Engineer: The target is an Actinomycetes protein containing a methylated-DNA-[protein]-cysteine S-methyltransferase DNA binding domain.

Target sequence: MTSLEQPPDSAPGRDPAGFGGLVAAVVRAIPAGRVLSYGDIAELLERGGPRQVAAVMAAGAPGTAGWPWWRVVRADGSLPERLRPAALAEYRAEGTPLRAAADRPDMRRARWTPDAGELGELDRLHAALSVRRDPMDA

Starting nanobody, numbered sequentially along the chain: QVQLQESGGGLVQAGGSLRLSCAASAADFYRLRVGWYRQAPGKERAAAAAANSFGRTKAADSVKGRFTISRDNAKNTVYLQMNSLKPEDTAVYYCAASDQYNRDPDYWGQGTQVTVSS

A model of the two together, with the target as the first chain:
């Protein structure tokens, strides 16, 4: 029948704190007036995919209070419709480049392209948060 | 739709250098992951160097320190600078690209021959 108790250290169904924390660190680093897509974040992290990043954004991972959620968008710059009014207010406040229709960021102009120093900072954060990721990852 | 065309291949003596170019026809080139693959006679095609859409690069161990991939998003162009060439580098070199993170390339050029003589 039930052969083994679950280890007390693991809870089934919980999102790994490591991945959510990595996503949150990238999101907090996006400058005002810039955006990244879900796929861009996965590419910067070299981990997961756009669906997993979107799930973190929807769930509100730990440490996300006050984070700039509007700076993370779909590849075409859109967000779920119910979030659009609040996001547009933030884009106007930050000077985020918008499409001519002013309905969402113009991804060609608004996409954050980190410089070498910014990439180095993201790499340091990624390494610090990913210490337990995979000891065989050499 | 993405189209890729390589140029710059040819015959070079061992120890020499070549620079390959890849012209891309793509609406949003800046978002593509790009790379150079090569296929030596009798071997499977293998990655030589790659660059992601944020400009991070990697190279196969066999070419590290000798080959450098770069990209110019304003010109929709990918480059491979090959230095200290060896006869083992003789291969057809293919430019490749993907519009999806962490996937095998979806788009390929026709290839350019590089022949390194001893």
């Amino acid at each position: 029948m039930t052969s083994l108790e679950q280890p007390p250290d693991s809870a089934p169904g919980r999102d790994p704190a490591g991945f959510g924390g990595l996503v949150a660190a990238v999101v907090r680093a996006i400058p005002a007036g810039r955006v990244l897509s879900y796929g861009d974040i996965a590419e910067l992290l070299e981990r997961g995919g756009p669906r997993q990043v979107a799930a973190v954004m929807a769930a509100g991972a730990p440490g996300t209070a006050g984070w700039p959620w509007w700076r993370v968008v779909r590849a075409d710059g859109s967000l779920p419709e119910r979030l659009r009014p609040a996001a547009l207010a933030e884009y106007r406040a930050e000077g985020t480049p918008l499409r001519a229709a002013a309905d969402r960021p113009d991804m060609r102009r608004a996409r954050w392209t980190p410089d070498a120093g910014e990439l180095g900072e993201l790499d340091r954060l990624h390494a610090a948060l990913s210490v337990r990721r995979d000891p065989m990852d050499a | 739709q993405v189209q890729l065309q390589e140029s710059g291949g040819g015959l070079v003596q061992a120890g020499g250098s070549l620079r390959l170019s890849c012209a891309a026809s793509a609406a949003d080139f800046y978002r593509l992951r790009v790379g150079w693959y090569r296929q030596a006679p009798g071997k499977e095609r293998a990655a030589a160097a790659a660059a992601n859409s944020f400009g991070r690069t990697k190279a196969a161990d066999s070419v590290k320190g000798r080959f450098t991939i770069s990209r110019d998003n304003a010109k929709n162009t990918v480059y491979l600078q090959m230095n200290s060439l060896k006869p083992e580098d003789t291969a057809v070199y293919y430019c490749a690209a993907s519009d999806q993170y962490n996937r095998d390339p979806d788009y390929w050029g026709q290839g350019t021959q590089v022949t390194v003589s001893s």

Analyst: Every structure and effect on binding here is a computed estimate, presumably reasonable but never measured.

Engineer: The binder's Ser53, in CDR2, hydrogen-bonds to the target's Glu43 and Arg111. What does Ser53 to Asn do?

Analyst: Predicted affinity is much lower. Asn53 rests against Glu43 and bonds to Arg111 through its own backbone, but the side-chain hydrogen bonds are gone. The longer amide probably cannot sit where the hydroxyl does.

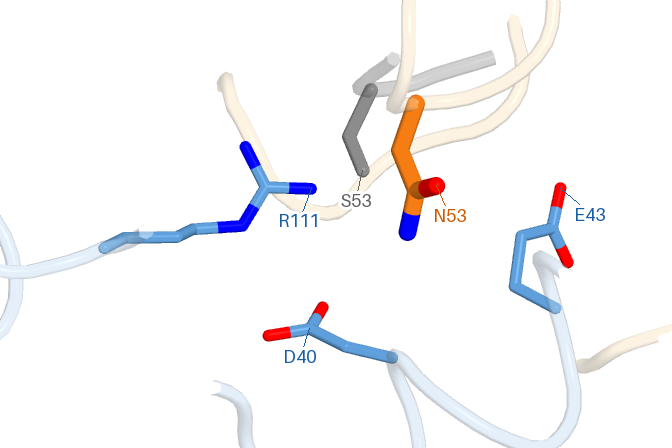
Ser53 to Asn near the target's Asp40, Glu43 and Arg111, with the old side chain gray, the new one orange and target residues blue. Dashes in these pictures mark polar contacts in a single prediction; the discussion ignores those that don't recur across predictions.

Engineer: Next door, Asn52 lies against the target's Glu43. What about Asn52 to Leu?

Analyst: The modelled interaction gets far weaker, and no reliable pose emerges. A greasy side chain may be unwelcome beside that carboxylate.

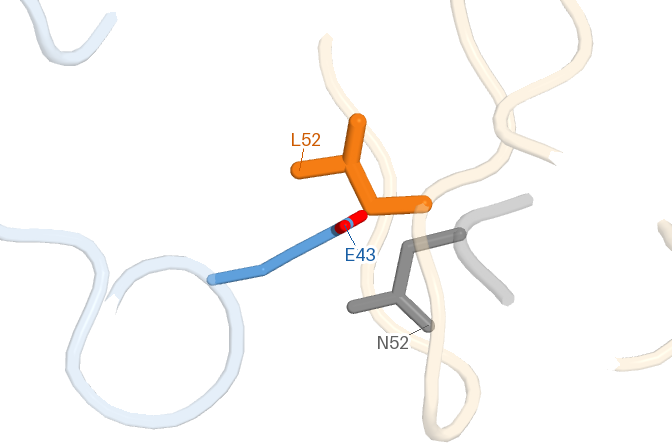
Asn52 to Leu beside the target's Glu43.

Engineer: In CDR1, Asp28 forms a salt bridge with the target's Arg108. And Asp28 to Glu?

Analyst: The prediction is about level, so the starting design stays. The pose shifts, Glu28 finds no lasting partner, and the binder's Arg56 pairs with the target's Glu46. That new bridge may offset the lost one.

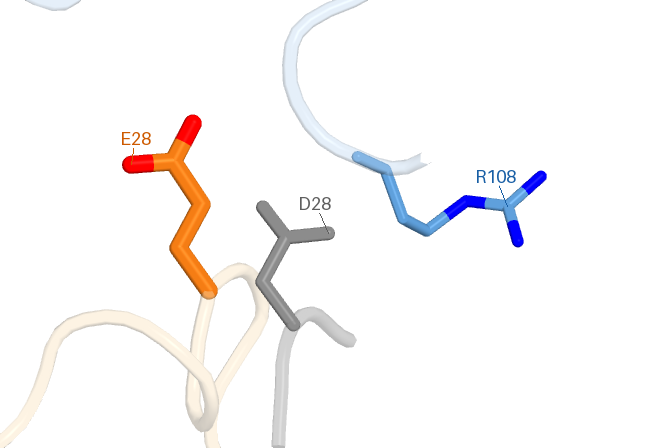
Asp28 to Glu with the target's Arg108.

Engineer: Phe54, in CDR2, nestles among the target's Leu36, Asp40, Glu43, Leu44, Arg111 and Pro114. How does Phe54 to Tyr fare?

Analyst: It is a poorer predicted binder. Tyr54 gains a hydrogen bond to Arg111 but loses touch with Leu36 and Asp40, suggesting that the hydroxyl keeps the ring from seating fully.

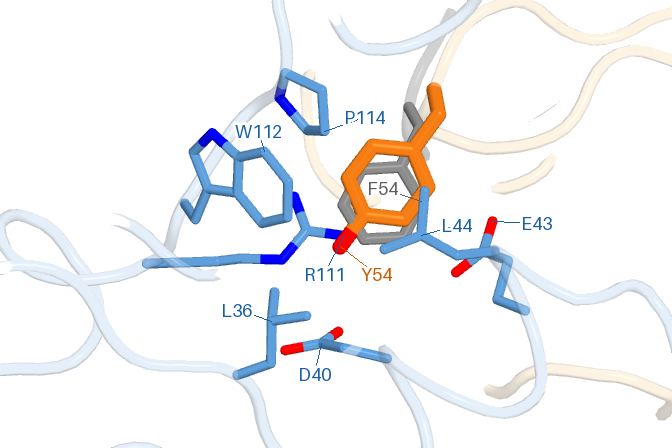
Phe54 to Tyr among target residues including Leu36, Asp40, Leu44, Arg111 and Pro114.

Engineer: What if Ser53 to Val replaces the hydroxyl that bonds to the target's Glu43 and Arg111?

Analyst: That mutant comes out far behind in the prediction. Val53 merely leans on Glu43, and the binder's Tyr30 leaves the target's Arg108. The binder's Asn52 gains a bond to Glu43's backbone and Arg56 pairs with the target's Glu46, but these apparently cannot replace serine's bonds.

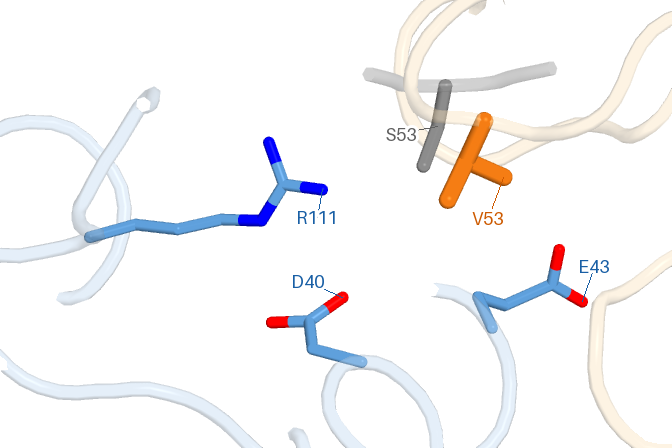
Ser53 to Val near the target's Asp40, Glu43 and Arg111.

Engineer: And Ser53 to Leu, between those same partners?

Analyst: It is greatly inferior by the score, with no dependable placement on the target. Leucine adds bulk and cannot hydrogen-bond through its side chain, and both probably matter.

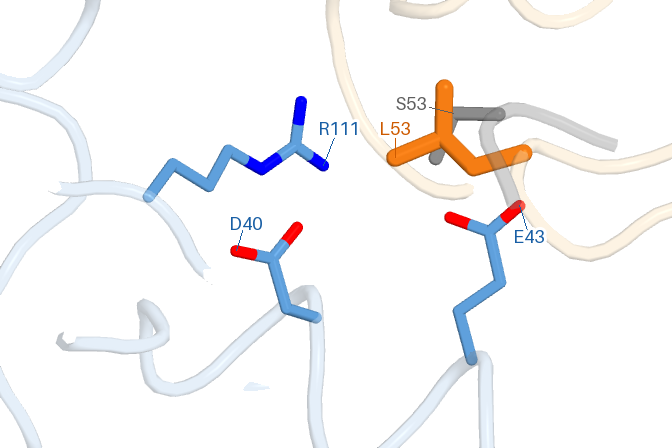
Ser53 to Leu with the target's Asp40, Glu43 and Arg111.

Engineer: Ser53 to Gly removes the side chain facing Glu43 and Arg111 altogether. What happens?

Analyst: Predicted affinity is again much lower, and the pose is uncertain. Smallness alone seems insufficient: glycine lacks the hydroxyl and may also loosen the loop.

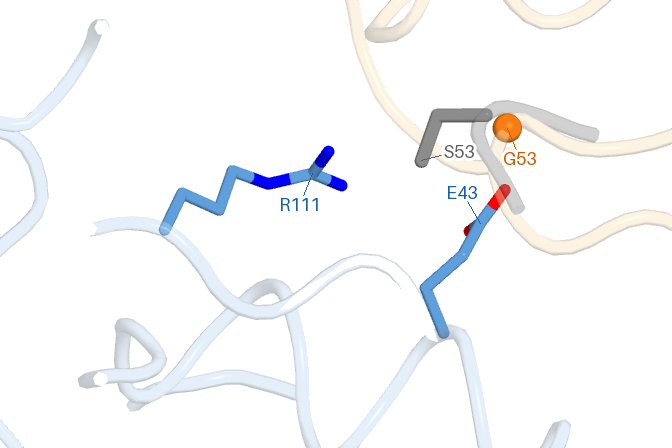
Ser53 to Gly beside the target's Glu43 and Arg111.

Engineer: Phe54's pocket includes the target's acidic Asp40 and Glu43 as well as its leucines. What about Phe54 to Arg?

Analyst: The modelled interaction weakens sharply, leaving no trustworthy pose. Arginine would bring a charge against Leu44 and Pro114 and near the target's Arg111, where a nonpolar ring likely fits better.

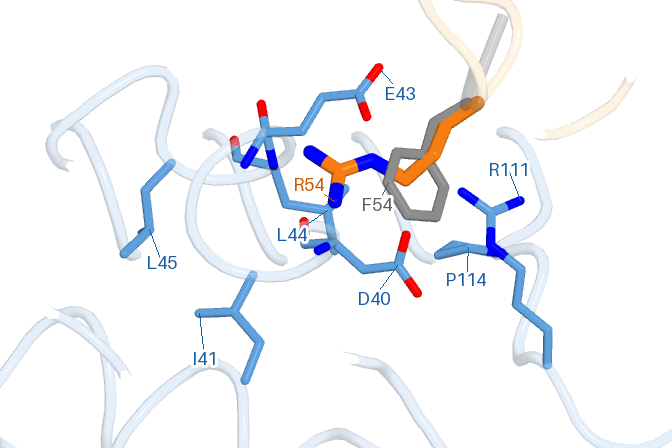
Phe54 to Arg, laid onto the earlier design's pose, among target residues including Asp40, Glu43, Leu44, Arg111 and Pro114.

Engineer: Asn52 touches the target's negatively charged Glu43. How does Asn52 to Arg do?

Analyst: It is a far poorer predicted binder, and its position is unresolved. Although the charges are complementary, arginine may be too long for this spot.

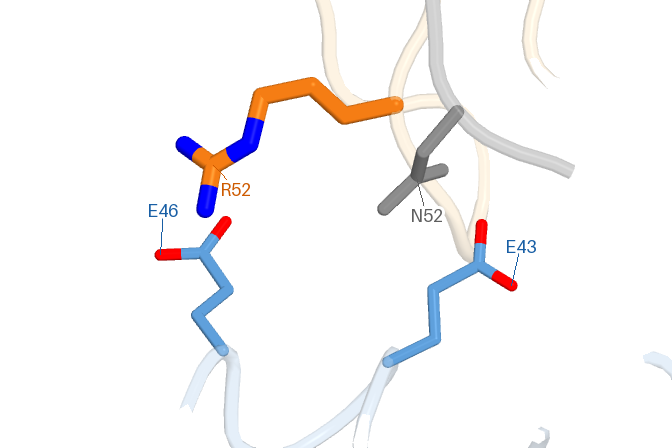
Asn52 to Arg, laid onto the earlier design's pose, near the target's Glu43 and Glu46.

Engineer: In CDR1, Tyr30 lies against the target's Arg108 and Arg111. What comes of Tyr30 to Trp?

Analyst: The modelled interaction gets stronger, making this the best design so far. Trp30 keeps both arginines and reaches the target's Met107, so the broader ring probably covers this patch better. The binder's Arg31 now bonds to the backbone of the target's Ala75, and Ser53's backbone bonds to Arg111, although the binder's Ala27 and Asp28 let go of Arg108.

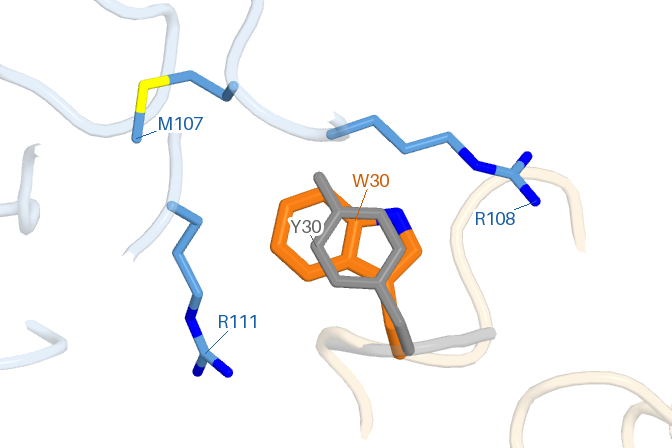
Tyr30 to Trp against the target's Met107, Arg108 and Arg111.

Engineer: With Trp30 carried forward, what does Phe54 to Trp do in the pocket around the target's Leu36, Leu44 and Pro114?

Analyst: It falls far behind the best design so far in the prediction, without a credible pose. The double ring is presumably too large for that enclosed space.

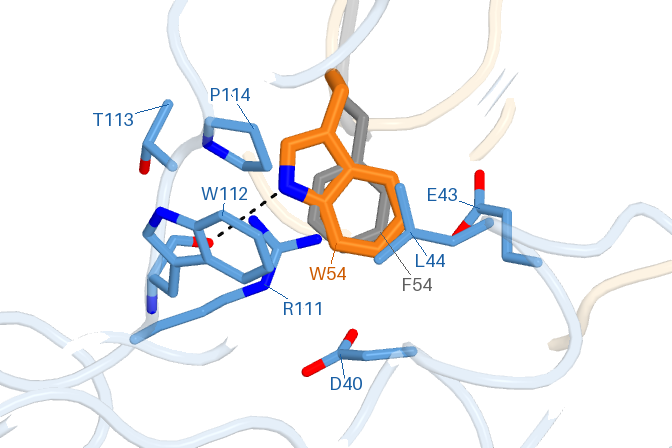
Phe54 to Trp among target residues including Asp40, Glu43, Leu44, Arg111 and Pro114.

Engineer: And Asn52 to Arg on the Trp30 design, where the asparagine still touches the target's Glu43?

Analyst: Predicted affinity is much lower here too, with no settled pose. Trp30 does not appear to make arginine any easier to accommodate.

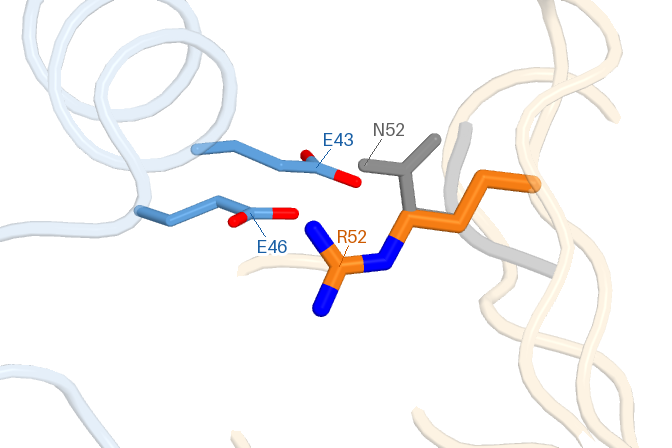
Asn52 to Arg, laid onto the earlier design's pose, beside the target's Glu43 and Glu46.

Engineer: What about Asn52 to Asp, at that same contact with Glu43?

Analyst: This mutant is superior by the score and becomes the best design so far. Asp52 still touches Glu43, putting like charges together, so the local contact does not explain the gain. The pose shifts, however, and the binder's Arg56 now bonds to Glu43's backbone and lies along the target's Leu44 and Leu119. The benefit may come from that rearrangement.

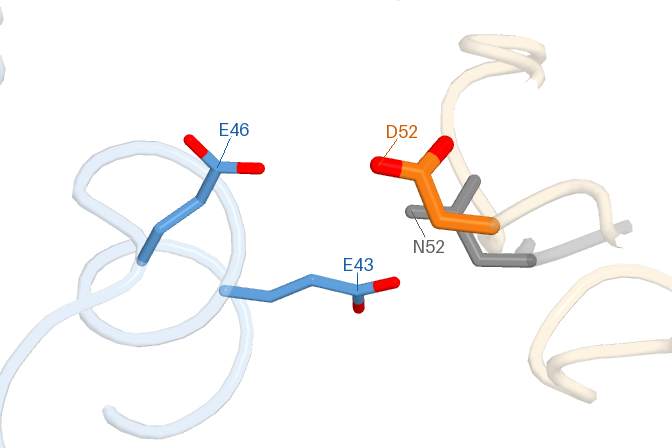
Asn52 to Asp near the target's Glu43 and Glu46.

Engineer: With Trp30 and Asp52 in place, Ser53 bonds to the target's Glu43 and Arg111 through both backbone and side chain. How does Ser53 to Arg compare?

Analyst: The modelled interaction gets much weaker. In a shifted pose, Arg53 forms a salt bridge with the target's Asp40 and bonds to the backbone of its Gly39, but sits close to the positive Arg111. The binder's Arg56 gains the target's Glu46 and loses Leu119. As with the other replacements, losing the hydroxyl's bonds is the likely cost.

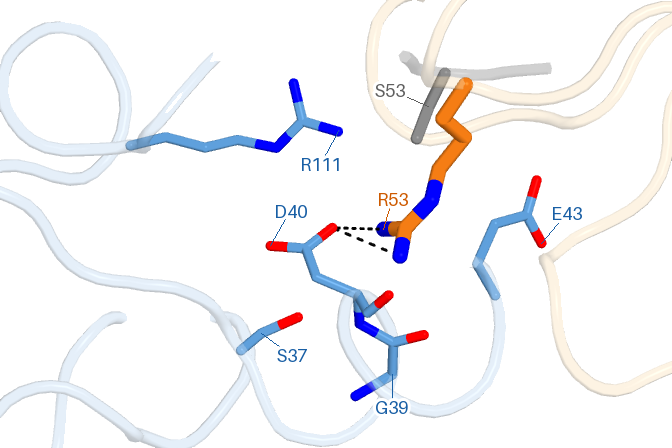
Ser53 to Arg among the target's Ser37, Gly39, Asp40, Glu43 and Arg111.

Engineer: In CDR3, Tyr101 touches the target's Ala42, Glu43 and Glu46 and bonds to the backbone of Glu46 and Arg47. What about Tyr101 to Val?

Analyst: It comes out ahead in the prediction and is now the best design so far. Val101 sits against the target's Gly39 and Glu43, while the binder's Asn102 bonds to the backbone of the target's Ala42 and Gly48 and touches Glu46. Removing the ring plausibly gives its neighbor room to reach the surface.

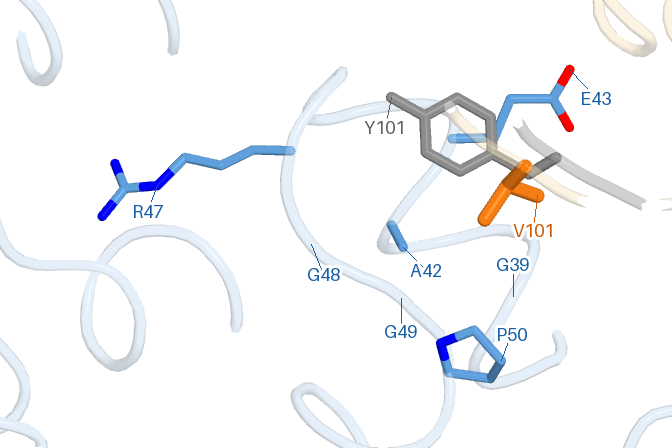
Tyr101 to Val near target residues including Gly39, Ala42, Glu43 and Gly48.

Engineer: In that design, CDR2's Arg56 forms salt bridges with the target's Glu46 and Asp123, bonds to the backbone of Glu43 and Leu44, and lies along Leu44 and Leu119. And Arg56 to His?

Analyst: Predicted affinity is lower, so arginine stays. His56 keeps Leu119 and bonds to the target's Arg133, but loses the salt bridges and backbone bonds. It is probably too short and too weakly charged to replace them.

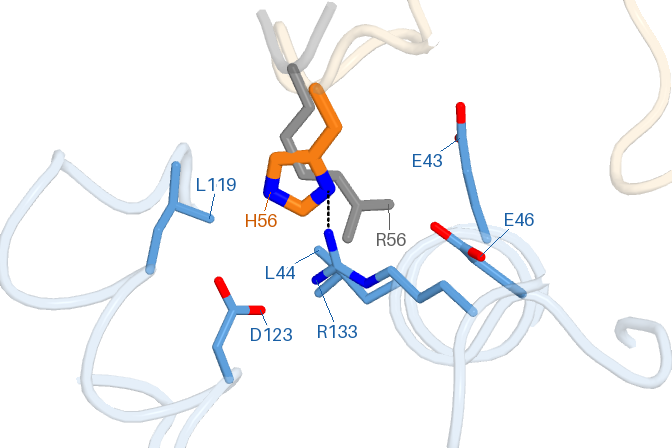
Arg56 to His among the target's Glu43, Leu44, Glu46, Leu119, Asp123 and Arg133.

Engineer: Which design is best overall?

Analyst: The one combining Tyr30 to Trp, Asn52 to Asp and Tyr101 to Val. It is a far better predicted binder than the start, with a confidently modelled interface.

Its sequence: QVQLQESGGGLVQAGGSLRLSCAASAADFWRLRVGWYRQAPGKERAAAAAADSFGRTKAADSVKGRFTISRDNAKNTVYLQMNSLKPEDTAVYYCAASDQVNRDPDYWGQGTQVTVSS

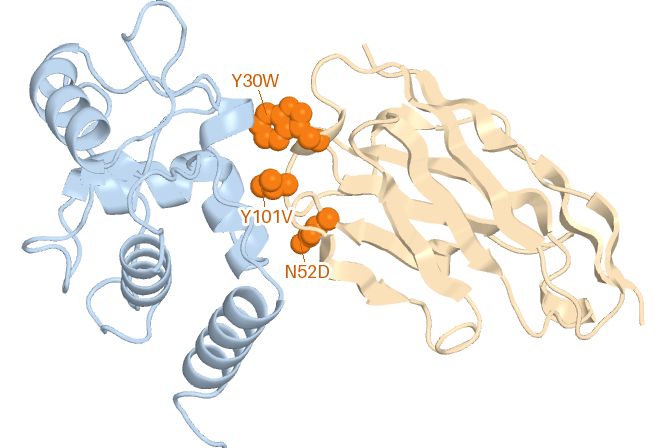
The whole final complex, with the target pale blue, the binder pale orange and side chains that differ from the start as orange spheres.

Engineer: What does this target want from a binder?

Analyst: The predictions favor a CDR2 fitted closely around the target's Glu43, which also pairs with the binder's Arg33. They favor Ser53's small hydroxyl between Glu43 and Arg111, Phe54's plain ring in the pocket by Leu36, Leu44 and Pro114, and Arg56's long, positive side chain reaching Glu46 and Asp123. Binder position 52 does best short and polar, with Asp preferred.

On either side, they favor a broad aromatic at binder position 30, over the target's Met107, Arg108 and Arg111, and a compact residue at 101, with Asn102 bonding to the target's backbone. The binder's Asp28 salt bridge appears dispensable.

They argue against replacing Ser53, enlarging or charging Phe54, shortening Arg56 to His, or putting Leu or Arg at 52. Nearby acidic residues alone are a poor reason to add arginine, since fit seems to matter more there than charge.